Engineer: The target is protease YdeA from Bacillales, possibly a single domain of it: MKNVLVFITDGFADWEAGYVTAELNKPGSGYKVKTIAIDSNTKTSMGGLKVIPDYSLQGFLFKLTFEMLIIPGGTGWKEEKNQQVKKLVDVCFEKGIPVAAICDATTFLGYHGFLNQHRHTGNSLPYLKEEAPNYKGEKKYIEAQSVSDGCLITANGSAAIEFSRDILGKLNVLEGEELGEWYDLFKKGFSKS

The starting design is a 63-residue minibinder: QYVEFVAAVKNKKTGEITVYIGEFDLNEADDDDDDDDGEEAARRRFLRAVEKAVEEEEEEEEQ

A model of the two together, with the target as the first chain:
Amino acid sequence: MKNVLVFITDGFADWEAGYVTAELNKPGSGYKVKTIAIDSNTKTSMGGLKVIPDYSLQGFLFKLTFEMLIIPGGTGWKEEKNQQVKKLVDVCFEKGIPVAAICDATTFLGYHGFLNQHRHTGNSLPYLKEEAPNYKGEKKYIEAQSVSDGCLITANGSAAIEFSRDILGKLNVLEGEELGEWYDLFKKGFSKS
Amino acid sequence: QYVEFVAAVKNKKTGEITVYIGEFDLNEADDDDDDDDGEEAARRRFLRAVEKAVEEEEEEEEQ
């Protein structure tokens, strides 16, 4: 059983990781979702869900293993303290652990220079350039719902389903026709189209 | 005053990457090198603690 780690804040956008985390926790996926936050306090999502983090950046020396870090957007990115997760993201990129970021989490990555070497997307290029003065990745910015390039998956805030599809494919939870059917179901619904 | 550190270590036998996370006190005064700022000294203490933890796990696995 392998872990997938989700960074959560007060104000995390619960729906942005909701599709994929539910799929990852299903029996037979090969994965289990764990949450990490900057401290151990219960976090309240944008939707009002109260979540006790499994791990925090606080505490005396501890260890964990995980196959991917998922970073939702949300209002928590207005709080400077959440920038501390950069320390974990640094290690992920250094060691080749995939990082998946959506909405304002992509802005956070851009602010710290993590987007510069990868094809990526975000909420918009102008917004990213305005909010992330050290961002140098414009030539690799792609207008798309979600972009997967090596160890990086990025998506805009309207693209939770595309984000989830790219993660599930990267982790080999669903592939080919099954992945396409999953995507069509959640994007188009049960009705025939 | 505490600062959080993160490091990763690859297990030579399995290839598994383990991530270590810990808080260390910037004001701890047991380092003889007075030229270092507190954060750099704390970071070195963190890395030594990680190294010790890795060595202890390797010894236990061999038993």
């Amino acid at each position: 059983m392998k872990n997938v780690l989700v960074f959560i804040t007060d104000g995390f956008a619960d729906w942005e990781a909701g599709y994929v985390t539910a799929e990852l926790n299903k029996p037979g996926s090969g994965y289990k979702v764990k949450t990490i936050a900057i401290d151990s306090n219960t976090k309240t999502s944008m939707g009002g869900l109260k979540v006790i983090p499994d791990y925090s950046l606080q505490g005396f020396l501890f260890k964990l293993t995980f196959e991917m870090l998922i970073i939702p957007g949300g209002t928590g990115w207005k709080e400077e303290k959440n920038q501390q997760v950069k320390k974990l993201v640094d290690v992920c990129f250094e060691k080749g652990i995939p990082v998946a970021a959506i909405c304002d989490a992509t802005t956070f990555l851009g602010y710290h220079g993590f987007l510069n070497q990868h094809r990526h997307t975000g909420n918009s290029l102008p917004y990213l350039k305005e909010e992330a003065p050290n961002y140098k990745g414009e030539k690799k910015y792609i207008e798309a719902q979600s972009v997967s390039d090596g160890c990086l998956i990025t998506a805009n805030g309207s693209a939770a389903i595309e984000f989830s599809r790219d993660i599930l494919g990267k982790l080999n939870v669903l592939e080919g026709e099954e992945l396409g059917e999953w995507y069509d179901l959640f994007k188009k619904g049960f009705s025939k189209s | 005053q505490y600062v959080e550190f993160v490091a990763a270590v690859k297990n030579k036998k399995t290839g598994e990457i383990t991530v270590y996370i810990g808080e260390f006190d910037l004001n701890e005064a047991d380092d003889d090198d007075d030229d270092d700022d507190g954060e750099e000294a704390a970071r070195r203490r963190f890395l030594r603690a990680v190294e010790k933890a890795v060595e202890e796990e390797e010894e236990e696995e061999e038993q």

Where do they meet?

Analyst: None of these binders has been made or assayed, so every structure and binding effect here is a prediction. The binder's second strand forms backbone hydrogen bonds with target Gly59, Phe62 and Leu64. Its first strand lies against the target helix bearing Lys87, Leu88, Val91 and Lys95, and its own helix reaches target Leu61 and Lys63. Each variant is compared with the incumbent, the best design so far.

Engineer: Would the Glu16 to Leu variant outcompete the starting design?

Analyst: No, it is predicted to lose. Binder Glu16, on the second strand, rests against target Thr65, while leucine finds no lasting partner. Binder Glu23 also loses some contact with target Gly59. This polar spot may suit glutamate better than a hydrocarbon.

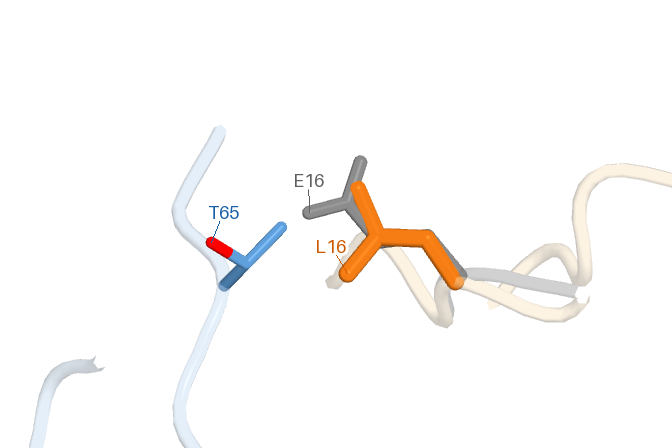
Glu16 to Leu, with the old side chain in gray, the new one in orange and target Thr65 in blue. Here and below, any dashes link polar atoms that lie close in one sampled model; a bond that most other predictions lack is treated as absent in the text.

Engineer: Is binding preserved in the Ile21 to Trp variant?

Analyst: No, predicted binding is greatly reduced. Binder Ile21, on the second strand, touches target Leu57 and Phe62 and pairs with the Phe62 backbone. With tryptophan, no reliable complex emerges. Its double ring probably needs more room than the paired strands allow.

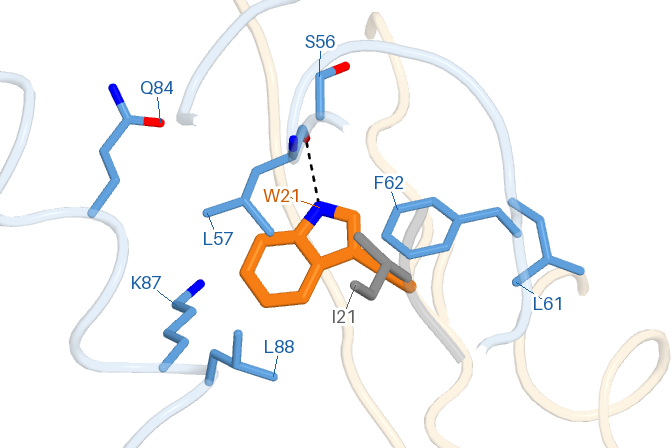
Ile21 to Trp, with target Leu57, Phe62 and Leu88.

Engineer: Is Ala8 to Asp likely to make the binder stickier?

Analyst: No, it is expected to be far less sticky. Binder Ala8, on the first strand, sits against target Lys95, and the variant has no dependable placement. Aspartate could in principle pair with lysine, but a close fit may strip water from its charge.

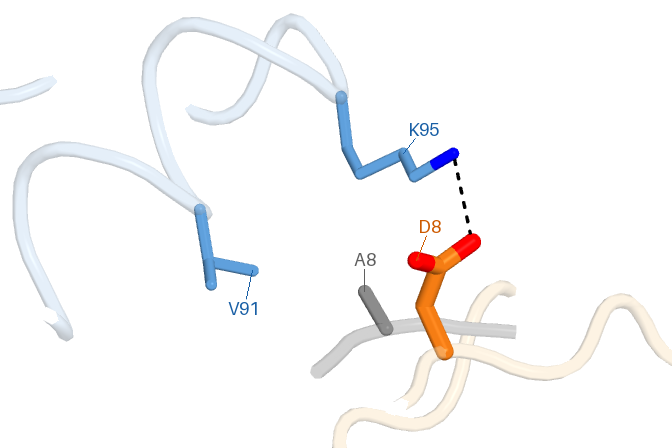
Ala8 to Asp, beside target Val91 and Lys95.

Engineer: How does binding shift, if at all, with Thr18 to Val?

Analyst: It shifts upward in the prediction, and this variant becomes the incumbent. Both residues touch target Lys63 and Thr65 from the second strand, so the contacts don't explain the gain. Valine trades a hydroxyl for a methyl while keeping the branched shape that strands favor, which may suit the lysine's hydrocarbon stem.

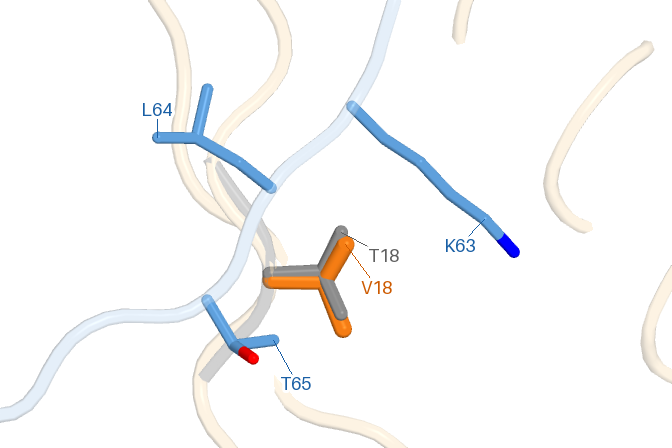
Thr18 to Val, alongside target Lys63, Leu64 and Thr65.

Engineer: How would Phe46 to Leu change engagement with the target?

Analyst: It weakens the modelled engagement. Phe46 reaches from the binder's helix to target Leu61, and the smaller leucine doesn't hold that contact. Binder Phe5 now meets Leu61, while binder Glu4 leaves target Leu57. The ring's reach seems useful.

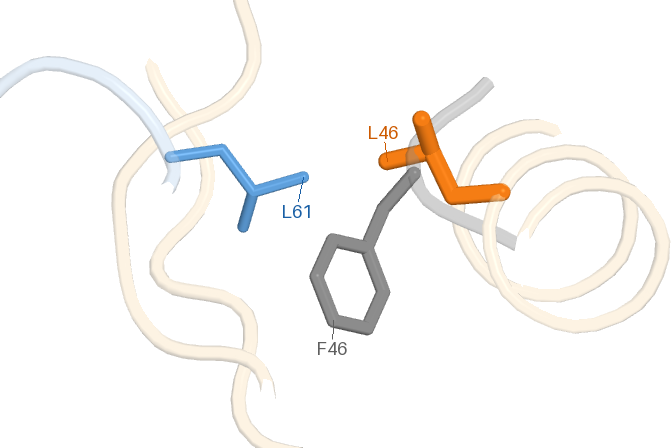
Phe46 to Leu, with target Leu61.

Engineer: Is binding gained or reduced with Gly22 to Tyr?

Analyst: Sharply reduced, by prediction. Binder Gly22, on the second strand, only grazes target Leu57, Gly59 and Leu61, and tyrosine leaves the binding mode unresolved. The ring may crowd that loop, or the strand may need glycine's backbone freedom.

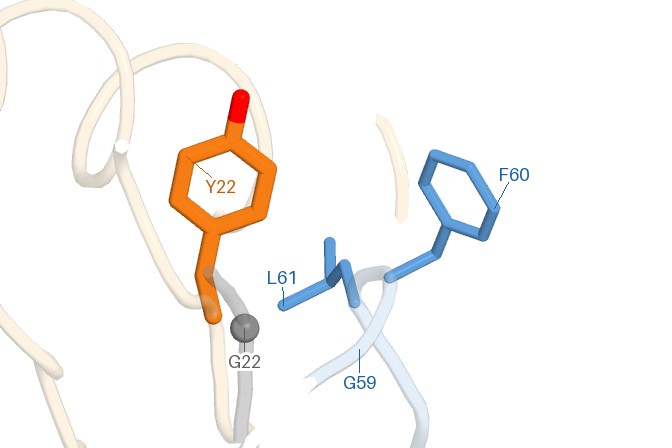
Gly22 to Tyr, near target Gly59, Phe60 and Leu61.

Engineer: Would the Ala8 to Trp variant outcompete the incumbent?

Analyst: No, it is predicted to lose badly. Alanine's contact with target Lys95 gives way to an uncertain complex. Tryptophan is uncharged yet fares like aspartate, which suggests that space is limiting.

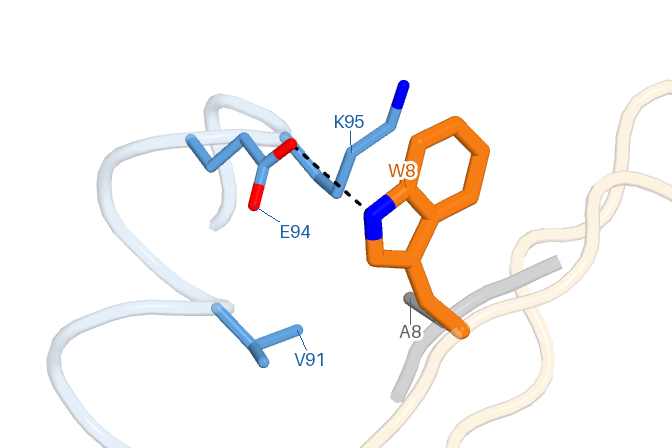
Ala8 to Trp, with target Val91, Glu94 and Lys95.

Engineer: Is binding preserved with Val6 to Lys?

Analyst: No, computed binding falls steeply. Binder Val6, on the first strand, nestles against target Lys87, Leu88 and Val91. The variant finds no convincing position, perhaps because it brings a positive charge into a greasy patch beside another lysine.

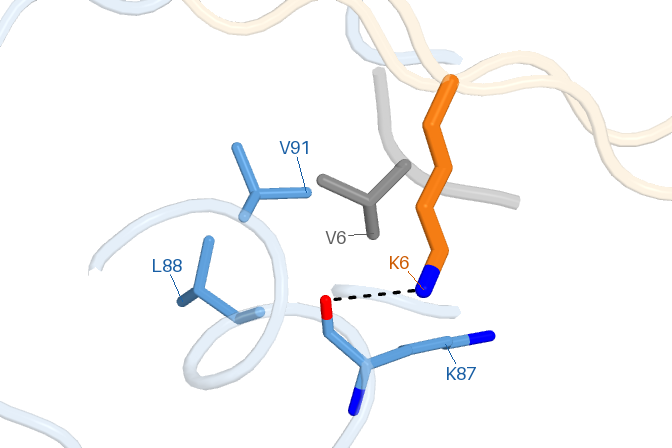
Val6 to Lys, facing target Lys87, Leu88 and Val91.

Engineer: Is Val19 to Ala likely to make the binder stickier?

Analyst: No, far less sticky is the prediction. Binder Val19, on the second strand, bonds to the backbone of target Leu64 and leans on target Phe66. Alanine could make the same backbone bond, yet no credible complex forms, so valine's hydrophobic bulk probably matters.

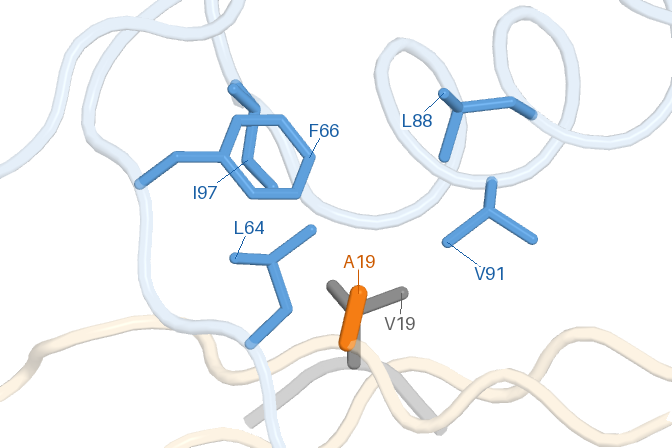
Val19 to Ala, among target Leu64, Phe66, Leu88, Val91 and Ile97.

Engineer: Can you tell me how binding shifts with Ala8 to Gln?

Analyst: Predicted binding shifts far downward. Where alanine meets target Lys95, glutamine leaves the binder without a trustworthy placement. Even a flexible, neutral side chain appears too large.

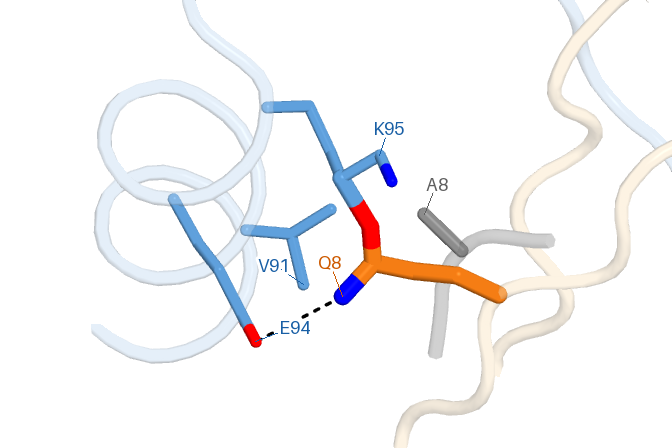
Ala8 to Gln, near target Val91, Glu94 and Lys95.

Engineer: How would Val6 to Ala change engagement?

Analyst: It greatly weakens the expected engagement. Valine covers target Lys87, Leu88 and Val91, whereas the alanine variant has no settled orientation. Taken with the lysine result, this suggests that the patch needs nonpolar filling and a lone methyl supplies too little.

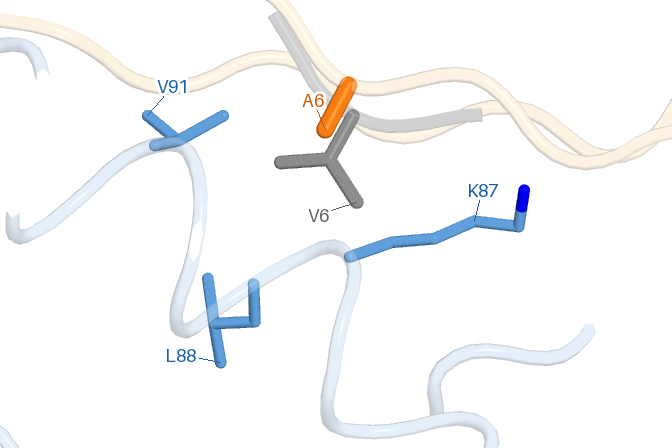
Val6 to Ala, with target Lys87, Leu88 and Val91.

Engineer: Is binding gained or reduced with Ile17 to Leu?

Analyst: Reduced, as modelled. In the incumbent, Ile17 on the second strand touches target Lys95. Leucine keeps that and adds target Ile97, so the contacts don't account for the loss. Isoleucine's branching next to the backbone may support the strand better.

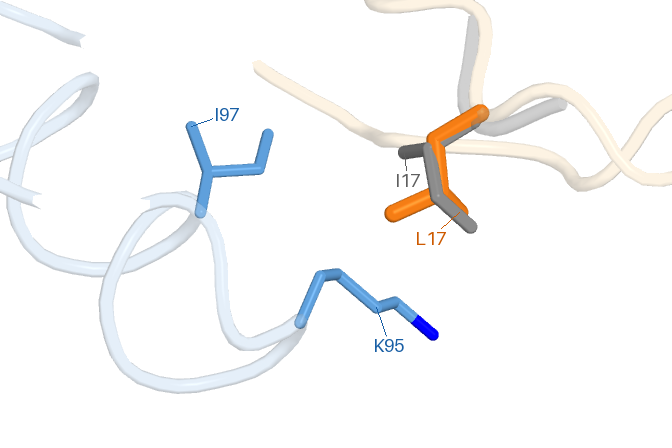
Ile17 to Leu, beside target Lys95 and Ile97.

Engineer: Would the Glu23 to Arg variant outcompete the incumbent?

Analyst: Plausibly not; they are predicted to be evenly matched, and the incumbent stays. Binder Glu23, on the second strand, touches target Gln58 and Gly59 and hydrogen bonds to the latter. Arginine retains only Gln58. Binder Glu4 also picks up Gln58, while binder Tyr20 loses target Leu61. The position seems to tolerate either charge.

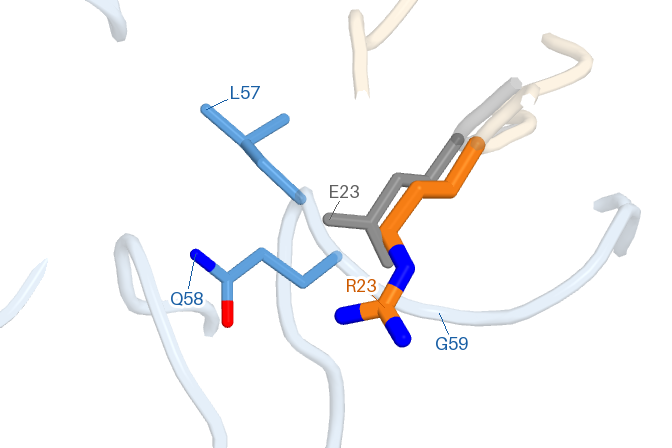
Glu23 to Arg, by target Leu57, Gln58 and Gly59.

Engineer: Is binding preserved in the Val19 to Leu variant?

Analyst: No, it is predicted to drop heavily. Valine pairs with target Leu64 and touches Phe66, but leucine yields no clear bound arrangement. Since smaller and larger nonpolar residues both suffer, shape probably matters along with hydrophobicity.

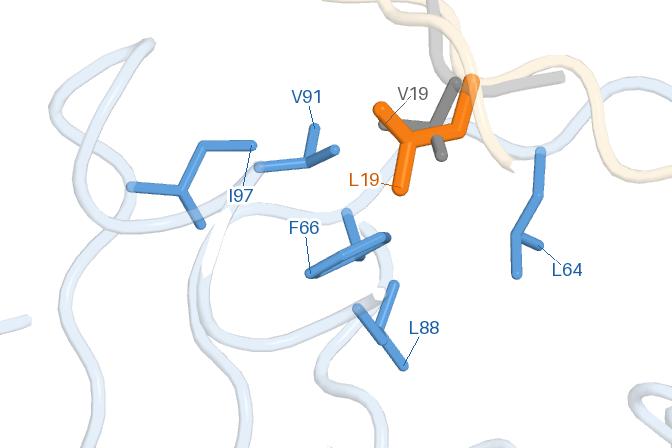
Val19 to Leu, with target Leu64, Phe66, Leu88, Val91 and Ile97.

Engineer: Is Ile21 to Val likely to make the binder stickier?

Analyst: No, it is expected to be less sticky. Valine keeps the contacts with target Leu57 and Phe62, backbone bond included. Binder Ile17 even gains target Ile97, and binder Val19 gains target Val91. That leaves the decline unexplained, though valine may underfill a space that tryptophan overfills.

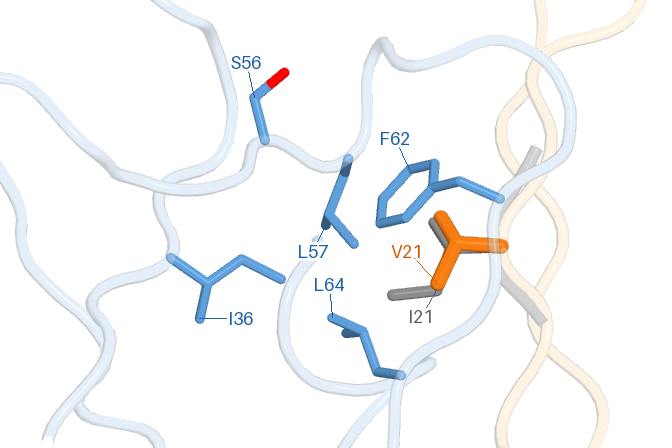
Ile21 to Val, among target Ile36, Leu57, Phe62 and Leu64.

Engineer: How does binding shift, if at all, with Glu4 to Ile?

Analyst: Computed binding shifts strongly upward, making this variant, which also carries Val18, the incumbent. Binder Glu4, on the first strand, touches target Leu57 and forms a salt bridge with target Lys87. Isoleucine gives up the bridge, keeps Leu57 and a backbone hydrogen bond to Lys87, and settles against target Gln84 and Lys87. Nonpolar contact is apparently worth more here than the charge pair.

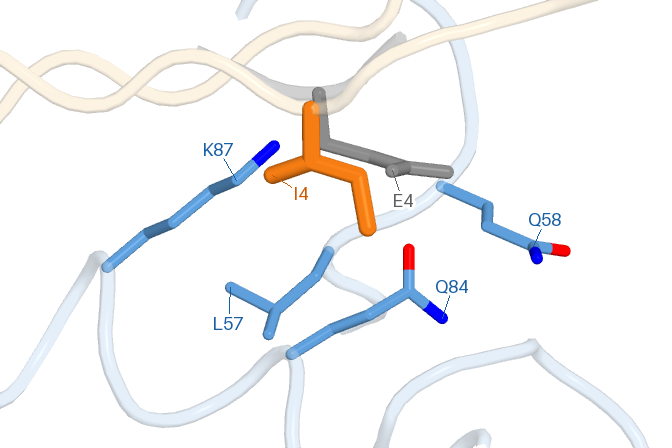
Glu4 to Ile, with target Leu57, Gln58, Gln84 and Lys87.

Engineer: How would Val19 to Lys change engagement?

Analyst: It severely weakens predicted engagement. Valine's hold on target Leu64 and Phe66 gives way to a poorly defined complex. Lysine probably fits badly and carries a charge into nonpolar surroundings.

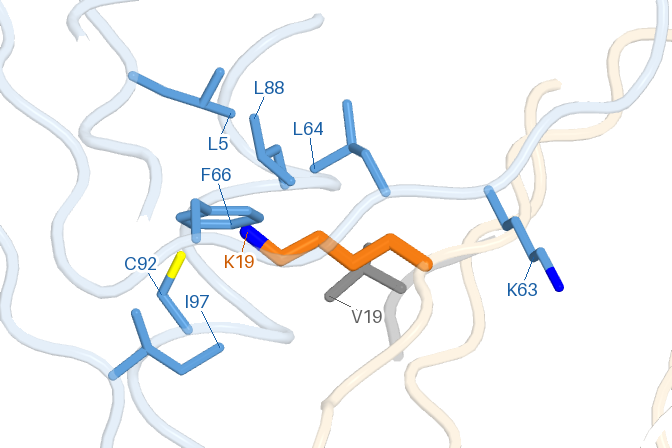
Val19 to Lys, overlaid on the earlier design's pose, with target Leu64, Phe66, Leu88 and Ile97.

Engineer: Is binding gained or reduced with Ala8 to His?

Analyst: Greatly reduced, in the prediction. Alanine tucks against target Lys95, while the histidine variant cannot be placed reliably. As with aspartate, tryptophan and glutamine, crowding is the simplest inference.

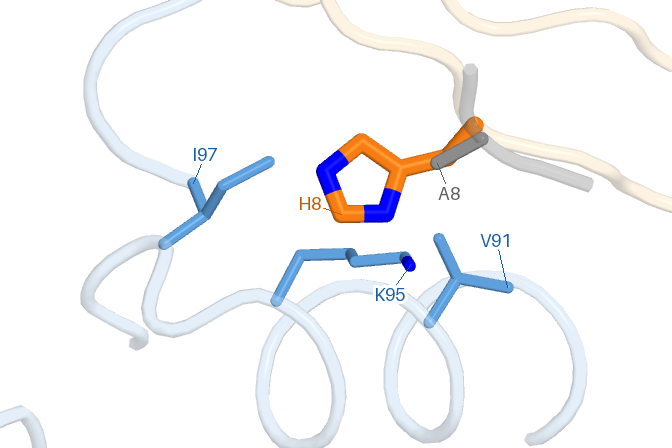
Ala8 to His, overlaid on the earlier design's pose, with target Val91, Lys95 and Ile97.

Engineer: Which design is best overall?

Analyst: The one carrying Thr18 to Val and Glu4 to Ile, which has a confidently modelled interface and is predicted to bind far better than the start: QYVIFVAAVKNKKTGEIVVYIGEFDLNEADDDDDDDDGEEAARRRFLRAVEKAVEEEEEEEEQ

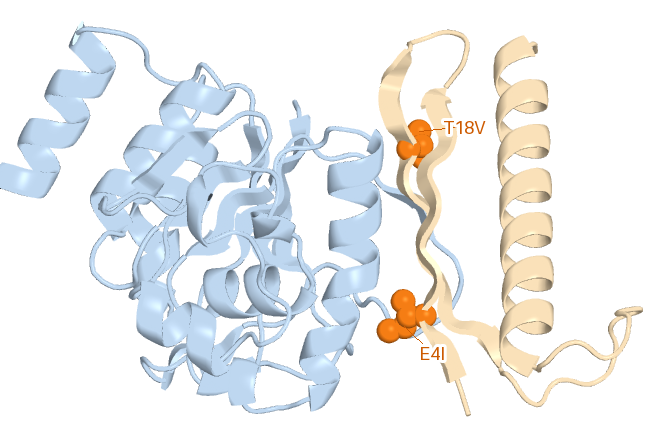
The final complex, with the target in pale blue, the binder in pale orange and the changed side chains, Ile4 and Val18, as orange spheres.

Engineer: What does this target want from a binder?

Analyst: The predictions favor a strand paired with target Phe62 and Leu64, supported by closely fitted nonpolar side chains. On the binder, that means valine at 19 and isoleucine at 21, with valine at 6 and isoleucine at 4 against the target helix. They also favor isoleucine at 17, valine at 18, phenylalanine at 46 and glutamate over leucine at 16, while 23 accepts either glutamate or arginine.

They argue against enlarging binder Ala8, putting a bulky ring at 22, placing lysine at 6 or 19, shrinking Val6, or resizing Val19 or Ile21 in either direction.